The target is a protein from the DPANN group of archaea that contains a polymerase nucleotidyl transferase domain.

Target sequence: MEPVESRLLGVFYMNPMGQFHIRQIGRETGLDTKTVMKHLKNFARKGIVFRKKEKNSFPFYEANRHSALFRYGKTHALLEKIYESGLIGHLEKELEPKAIVLFGSVRKGTYHEKSDIDIFVQAKKRKMDLPYYEKKLKHRISLFFEESPQQLSRGLLQNIYNGIVLSGELEL

Starting minibinder, 72 residues: SYIKLMMEIASAKSVKEIMKLIRKLMKKASKLPKALKRYLKDVVNGLIDHVKKSINLDDEDVKELKELVESN

The predicted pose of the binder on its target:
């Protein structure tokens, strides 16, 4: 069973621009209102979410997308799912890459429900359909192939260099 | 959960409290894939740098804490 904190924050990770009332979060997570309220107050105190209340309305909560804690937890949550899905092992088996590197918005913790999972694969380009993994992870997967990373544009190479090495070793 | 432990480290008030939390977090992470464990260590090292400012850790405290992170 997924920990309560992860279940609650998952609502915000999936829709980081969303505004959520306590009862909505309870319905989406299956948690009782007291549990939701307790944890949301703690998250707000820690600066991970904002609690807002308008005149004559119930309070609602929004992600603090600029919080390092929010971004760290968000990247970790999807990384964990990426590994549990078997995607990395599948890419290793099919492509025999020198390296697999996560970069882009998932690496930065700025992704949203419509963002791609950007993966650099140091291997010869190959057509791959990943519908099983895309459905399981609820994100499209964009594979970027290059055997010789020094041939990449500066901007792309910098993003990959600052990425998370998921497999192998990235040697520039 | 890892996010709960990250939050507790970020709000910790002493070196001893941080050490206890690091040990707990790294024990929980012991079976994670190497890449995920490496990312988690980088996160914790960043949290230590943040906490240094808020509770006035000296350089030796920071070194001790980061060595604890890397030894796991």
């Amino acid at each position: 069973m997924e920990p309560v904190e992860s279940r609650l924050l998952g609502v915000f990770y999936m829709n980081p621009m969303g505004q959520f009332h306590i009862r909505q979060i309870g319905r989406e997570t299956g948690l009782d209102t007291k549990t939701v309220m307790k944890h949301l107050k703690n998250f707000a105190r820690k600066g991970i979410v904002f609690r807002k209340k308008e005149k004559n309305s119930f309070p609602f909560y929004e992600a603090n997308r600029h919080s390092a804690l929010f971004r760290y937890g968000k990247t970790h949550a999807l990384l964990e799912k990426i590994y549990e899905s078997g995607l990395i092992g599948h890419l290793e088996k099919e492509l025999e890459p020198k390296a697999i590197v996560l970069f882009g918005s998932v690496r930065k913790g700025t992704y949203h429900e419509k963002s791609d999972i950007d993966i650099f694969v140091q291997a010869k380009k190959r057509k791959m359909d990943l519908p099983y993994y895309e459905k399981k992870l609820k994100h499209r997967i964009s594979l970027f192939f290059e055997e010789s990373p020094q041939q990449l544009s500066r901007g792309l190479l910098q993003n990959i260099y600052n990425g998370i090495v998921l497999s192998g070793e990235l040697e520039l | 959960s890892y996010i709960k432990l990250m939050m507790e480290i970020a709000s910790a008030k002493s070196v001893k409290e941080i050490m206890k939390l690091i040990r707990k977090l790294m024990k929980k992470a012991s079976k994670l894939p190497k890449a995920l464990k490496r990312y988690l260590k980088d996160v914790v090292n960043g949290l230590i740098d943040h906490v240094k400012k808020s509770i006035n850790l000296d350089d030796e405290d920071v070194k001790e804490l980061k060595e604890l992170v890397e030894s796991n």

The site is mostly helical. Target Leu9, Phe43, Lys46 and Ile48 face the binder's first helix, while target Tyr72, His76, Leu79, Glu80 and Tyr83, with the strand from Ile164 to Leu166, face its third. All structures and outcomes here are computed, with each change judged from a predicted interface rather than measured.

## Mutant 1: L32R

L32R greatly increases predicted affinity and becomes the running best. Leu32, in a binder loop, only grazes target His76, whereas the long, positive arginine forms a salt bridge with target Glu80, the likely source of the gain. Binder Arg38 also acquires a hydrogen bond to the backbone of target Val165.

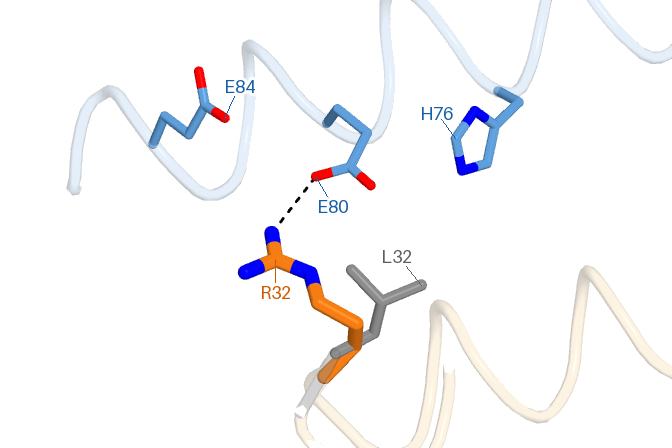
L32R beside target His76, Glu80 and Glu84, with the old side chain gray, the new one orange and target residues blue. These views use one predicted model apiece and draw its polar contacts as dashes; a bond that most other predictions lack is treated as absent in the text.

## Mutant 2: P33M and L47N

P33M with L47N gives a far poorer predicted binder. In the running best, loop residue Pro33 rests on target Tyr83, and third-helix Leu47 on target Tyr72. The mutant cannot be placed reliably, so lost loop rigidity and lost hydrophobic contact are only possible explanations.

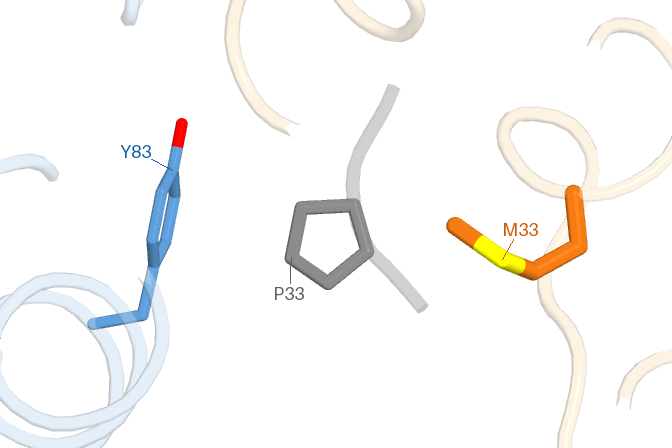
P33M overlaid on the earlier pose, near target Tyr83.

## Mutant 3: M7F and G46A

M7F plus G46A underperforms badly in silico. In the first helix, Phe7 keeps methionine's contacts with target Phe43, Lys46 and Ile48 and adds Leu9 and Leu69, while third-helix Ala46 settles against target Tyr72. However, binder Ile3 leaves target Leu9, and binder Arg38 loses its hydrogen bond. The added bulk may shift the binder.

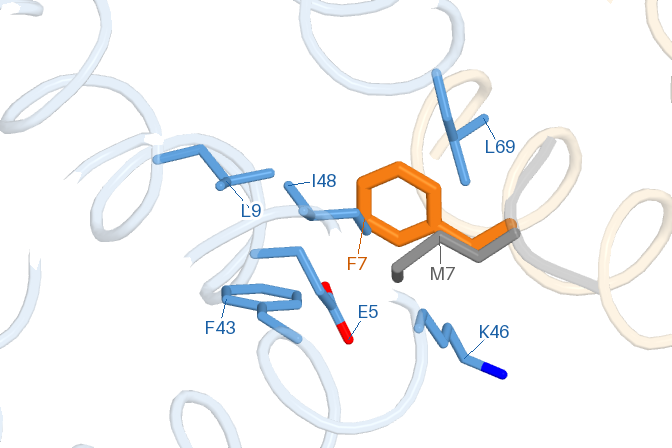
M7F among target Leu9, Phe43, Lys46, Ile48 and Leu69.

## Mutant 4: R38Q and H50Q

Together, R38Q and H50Q are predicted to stabilize the complex, and both join the running best. In the third helix, Gln38 gives up the bond to target Val165, and Gln50 brushes target Ala68 where histidine had no lasting contact. Binder Leu47 also reaches target Leu69. These small shifts do not clearly explain the gain.

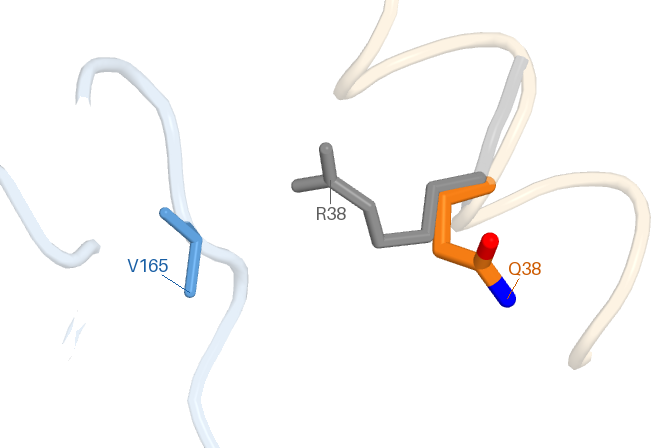
R38Q beside target Val165.

## Mutant 5: P33A and L47S

P33A with L47S is expected to hurt greatly. No dependable binding arrangement emerges. Small, polar serine probably cannot replace leucine against target Leu69 and Tyr72, but removing the proline beside target Tyr83 may also contribute.

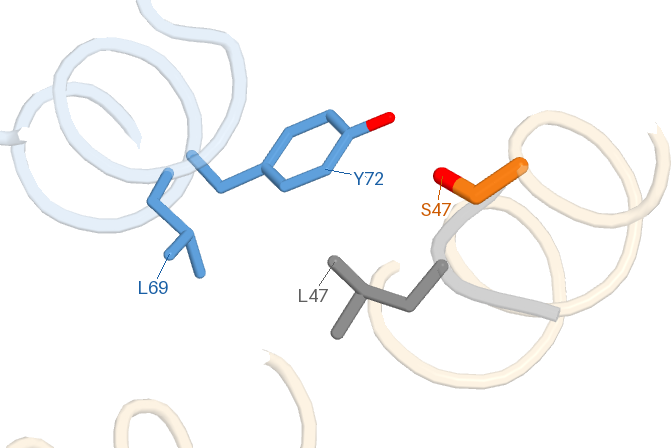
L47S overlaid on the earlier pose, near target Leu69 and Tyr72.

## Mutant 6: A35R and L47I

Predicted affinity decreases sharply with A35R and L47I. Early in the third helix, Ala35 fits against target Tyr83 and Leu166. Arginine keeps the latter, touches target Val165 and hydrogen-bonds to the backbone of target Gly168, but leaves Tyr83. Binder Ile47 retains target Tyr72 and loses Leu69. Either loss could outweigh the new bond.

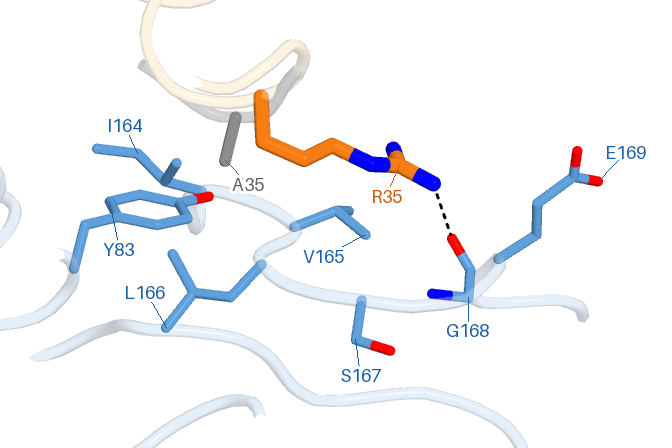
A35R near target Tyr83, Val165, Leu166 and Gly168.

## Mutant 7: L40V and L47D

L40V and L47D are predicted to destabilize the complex severely. The mutant's placement is too uncertain to assign contacts. Valine shortens a third-helix side chain that lay against target His76, and aspartate brings a probably costly charge to where leucine covered target Leu69 and Tyr72.

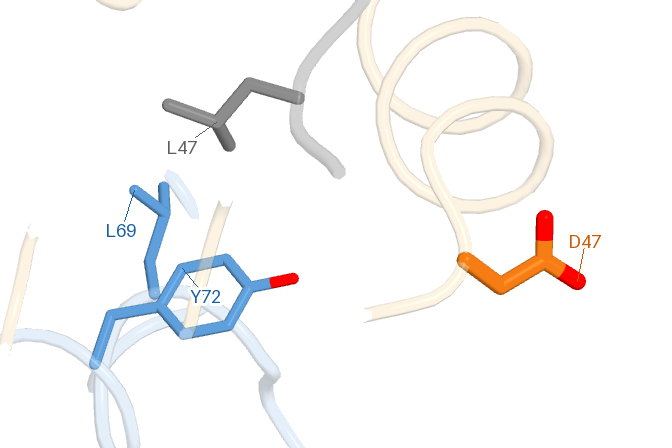
L47D overlaid on the earlier pose, beside target Leu69 and Tyr72.

## Mutant 8: Y2H

Y2H makes a poorer predicted binder. Like the first-helix tyrosine it replaces, histidine contacts target His76, and it adds hydrogen bonds to that residue and target Glu80. Yet binder Ser1 loses a hydrogen bond to target Glu5, and binder Ile3 leaves target Glu5 and Leu9. The new bonds may come at the expense of the helix's fit.

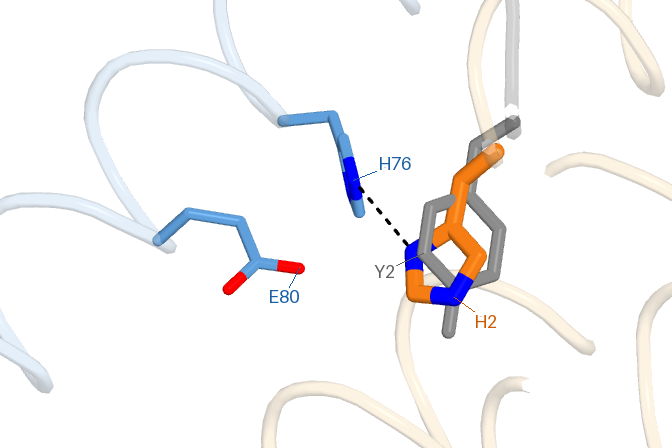
Y2H beside target His76 and Glu80.

## Mutant 9: A10G and L36W

A10G with L36W greatly underperforms the running best in silico. Glycine removes the first helix's Ala10 contact with target Leu69 and may weaken that helix. In the third helix, Trp36 keeps leucine's contacts with target Leu79, Glu80 and Tyr83 and adds His76, but binder Ala35 loses target Tyr83, which suggests crowding.

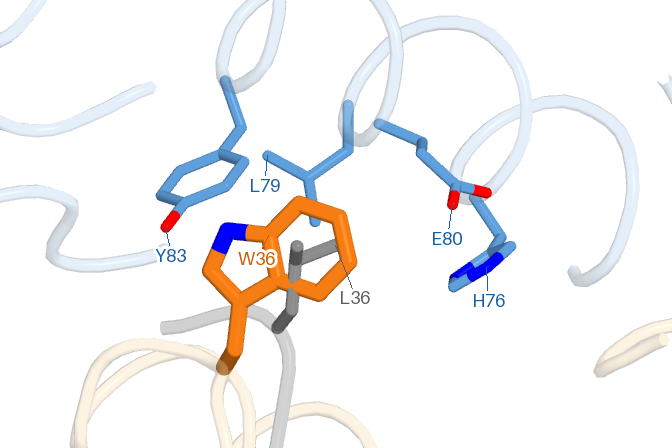
L36W among target His76, Leu79, Glu80 and Tyr83.

## Mutant 10: L36F and L47F

L36F plus L47F sharply decreases predicted affinity. Both changes preserve hydrophobicity, yet no trustworthy complex results. Rigid rings may fit poorly where the leucines met target Leu79 and Tyr72, respectively, although neither change is tested alone.

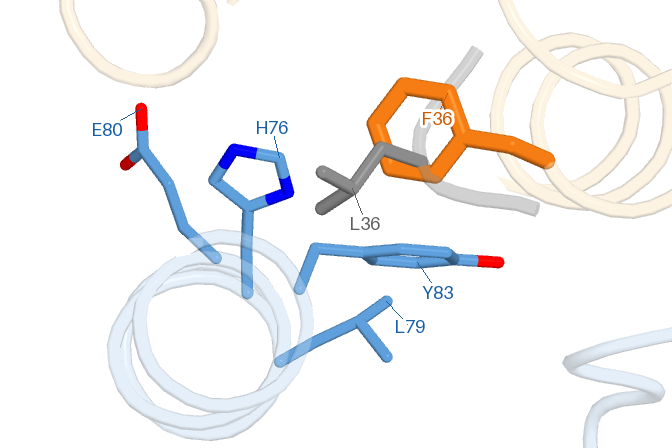
L36F with target His76, Leu79, Glu80 and Tyr83.

## Mutant 11: A35G and L36I

A35G with L36I outperforms the running best in silico, and both changes are carried forward. Binder Gly35 trades alanine's packing for a backbone hydrogen bond to target Tyr83, while Ile36 preserves the contacts with target Leu79, Glu80 and Tyr83. Binder Lys34 gains a hydrogen bond to the backbone of target Gly168, and binder Tyr39 reaches target Tyr72 and Arg107. Although binder Leu47 loses target Leu69, the pair seems to seat the start of the third helix more snugly.

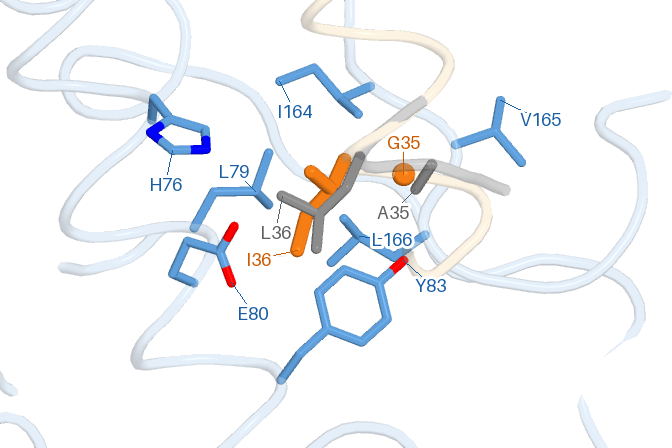
A35G and L36I near target Leu79, Glu80, Tyr83 and Leu166.

## Mutant 12: Y2F and G46A

Y2F and G46A leave predicted affinity essentially unchanged and are not kept. Binder Phe2 still lies against target His76, suggesting that the hydroxyl is dispensable, and Ala46, like glycine, only skims target Tyr72. This tolerance of G46A points toward M7F as the problem in mutant 3, though the backgrounds differ.

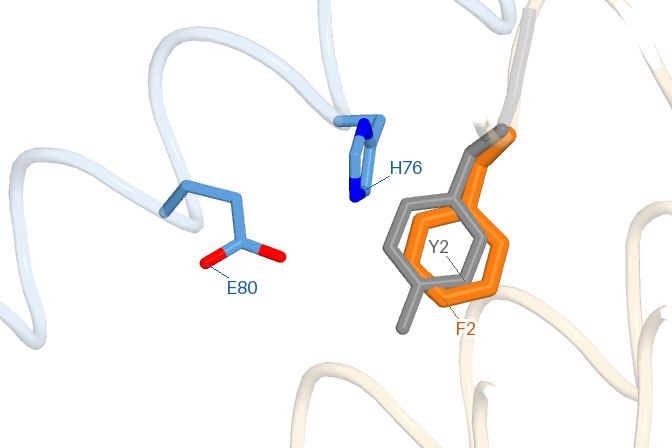
Y2F beside target His76 and Glu80.

## Mutant 13: R32K and I36Y

Combining R32K and I36Y produces a far poorer predicted binder. Lysine keeps the positive charge but loses the salt bridge to target Glu80. Binder Tyr36 exchanges target Glu80 for His76, and the hydrogen bonds from binder Lys34 and Gly35 disappear. Lysine's shorter reach and tyrosine's bulk are both plausible causes.

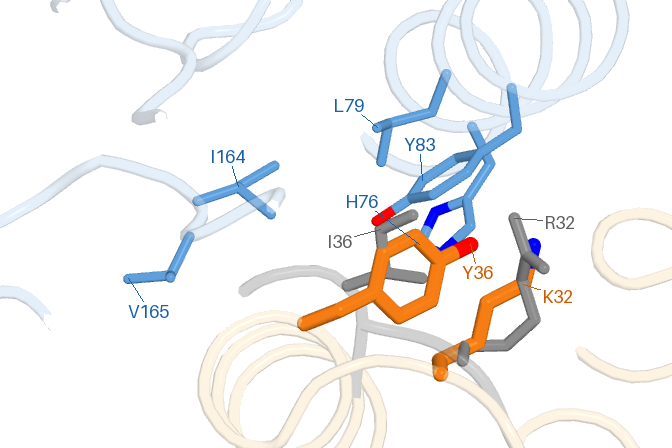
R32K and I36Y, with the old binder overlaid on the new pose, near target His76, Leu79 and Tyr83.

## Mutant 14: Y39T

Y39T is expected to hurt. From the third helix, Tyr39 spans target Tyr72, Thr75, His76, Leu79, Arg107 and Ile164. Threonine reaches only His76, and its new hydrogen bond there apparently cannot replace the ring's broad packing. Binder Leu47 also loses target Tyr72.

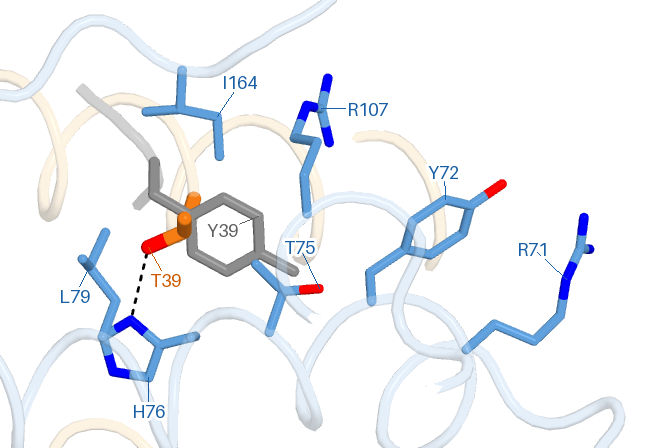
Y39T among target Tyr72, Thr75, His76, Leu79, Arg107 and Ile164.

## Mutant 15: M7E and V43N

M7E and V43N are predicted to destabilize the complex greatly. Binder Glu7 forms a salt bridge with target Lys46 but abandons Phe43 and Ile48, and binder Ser11 loses its hydrogen bond to that lysine. Third-helix Asn43 meets target Tyr72, as valine did. Both changes probably pay a price for putting polar groups against hydrophobic surfaces.

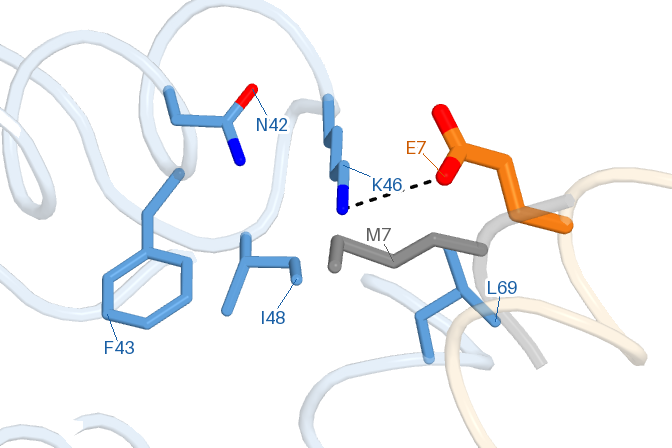
M7E near target Phe43, Lys46, Ile48 and Leu69.

## Mutant 16: P33A and L47Q

With P33A and L47Q, predicted affinity decreases steeply. The binder has no well-defined placement. Glutamine may be too polar to replace leucine on target Tyr72, but its effect cannot be separated from losing the proline against target Tyr83.

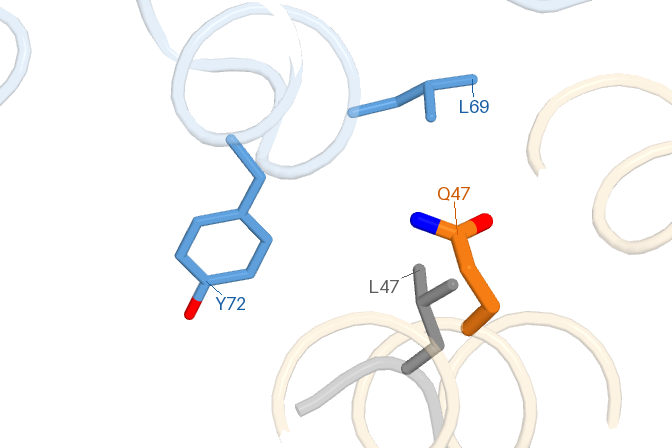
L47Q with target Leu69 and Tyr72.

## Mutant 17: Y39H and L47W

Y39H plus L47W underperforms by a wide margin in silico. Binder His39 hydrogen-bonds to the backbone of target Tyr72 but no longer packs against that residue or target Arg107. Binder Trp47 keeps target Tyr72 and gains Leu69, which binder Ala10 loses. The smaller ring at 39, the larger side chain at 47, or both may spoil the fit.

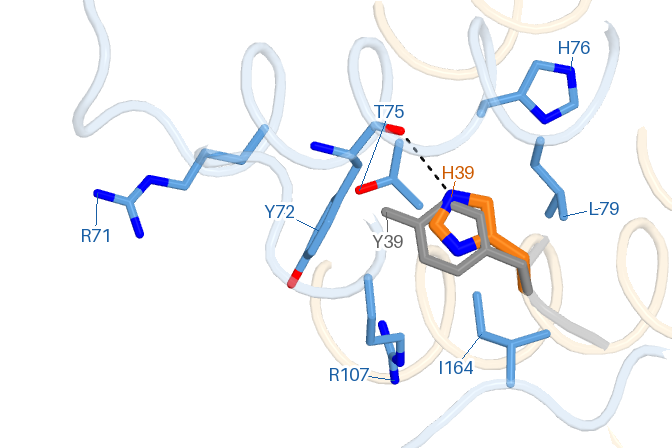
Y39H among target Tyr72, Thr75, His76, Leu79, Arg107 and Ile164.

## What the predictions favor

The best design is mutant 11, which carries L32R, A35G, L36I, R38Q and H50Q. It is a far better predicted binder than the start, and its interface is modelled with confidence.

Final sequence: SYIKLMMEIASAKSVKEIMKLIRKLMKKASKRPKGIKQYLKDVVNGLIDQVKKSINLDDEDVKELKELVESN

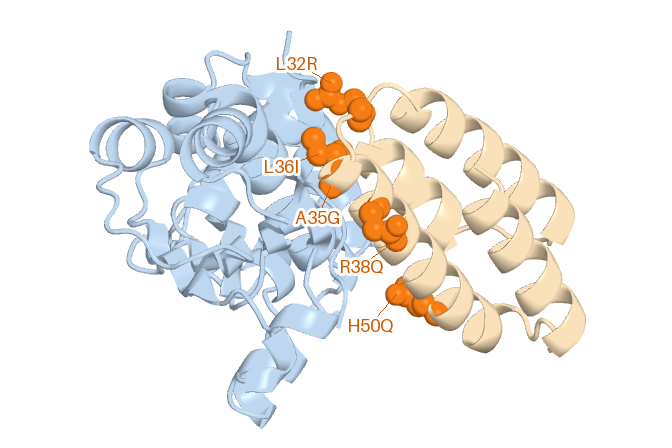
The final complex, with the target pale blue, the binder pale orange and side chains that differ from the start as orange spheres.

The predictions favor a hydrophobic center edged by polar contacts. The clearest single-change evidence supports binder Arg32 against target Glu80, and the broad ring of binder Tyr39 between the target's helix and strand. Binder Gly35 and Ile36 are favored as a pair beside target Tyr83, as are Gln38 and Gln50, though these make little contact. At binder position 2, tyrosine or phenylalanine appears to suit target His76 better than histidine does.

Paired changes suggest, less directly, keeping the binder's flexible Met7 against target Phe43 and Ile48, its Pro33 against target Tyr83, and its aliphatic Val43 and Leu47 against target Tyr72. Every mutant that replaces Leu47 or puts an aromatic ring at 36 fares far worse, though each carries a second change. Overall, the predictions disfavor extra bulk at these positions, and polar replacements that gain a hydrogen bond or salt bridge at the cost of existing packing.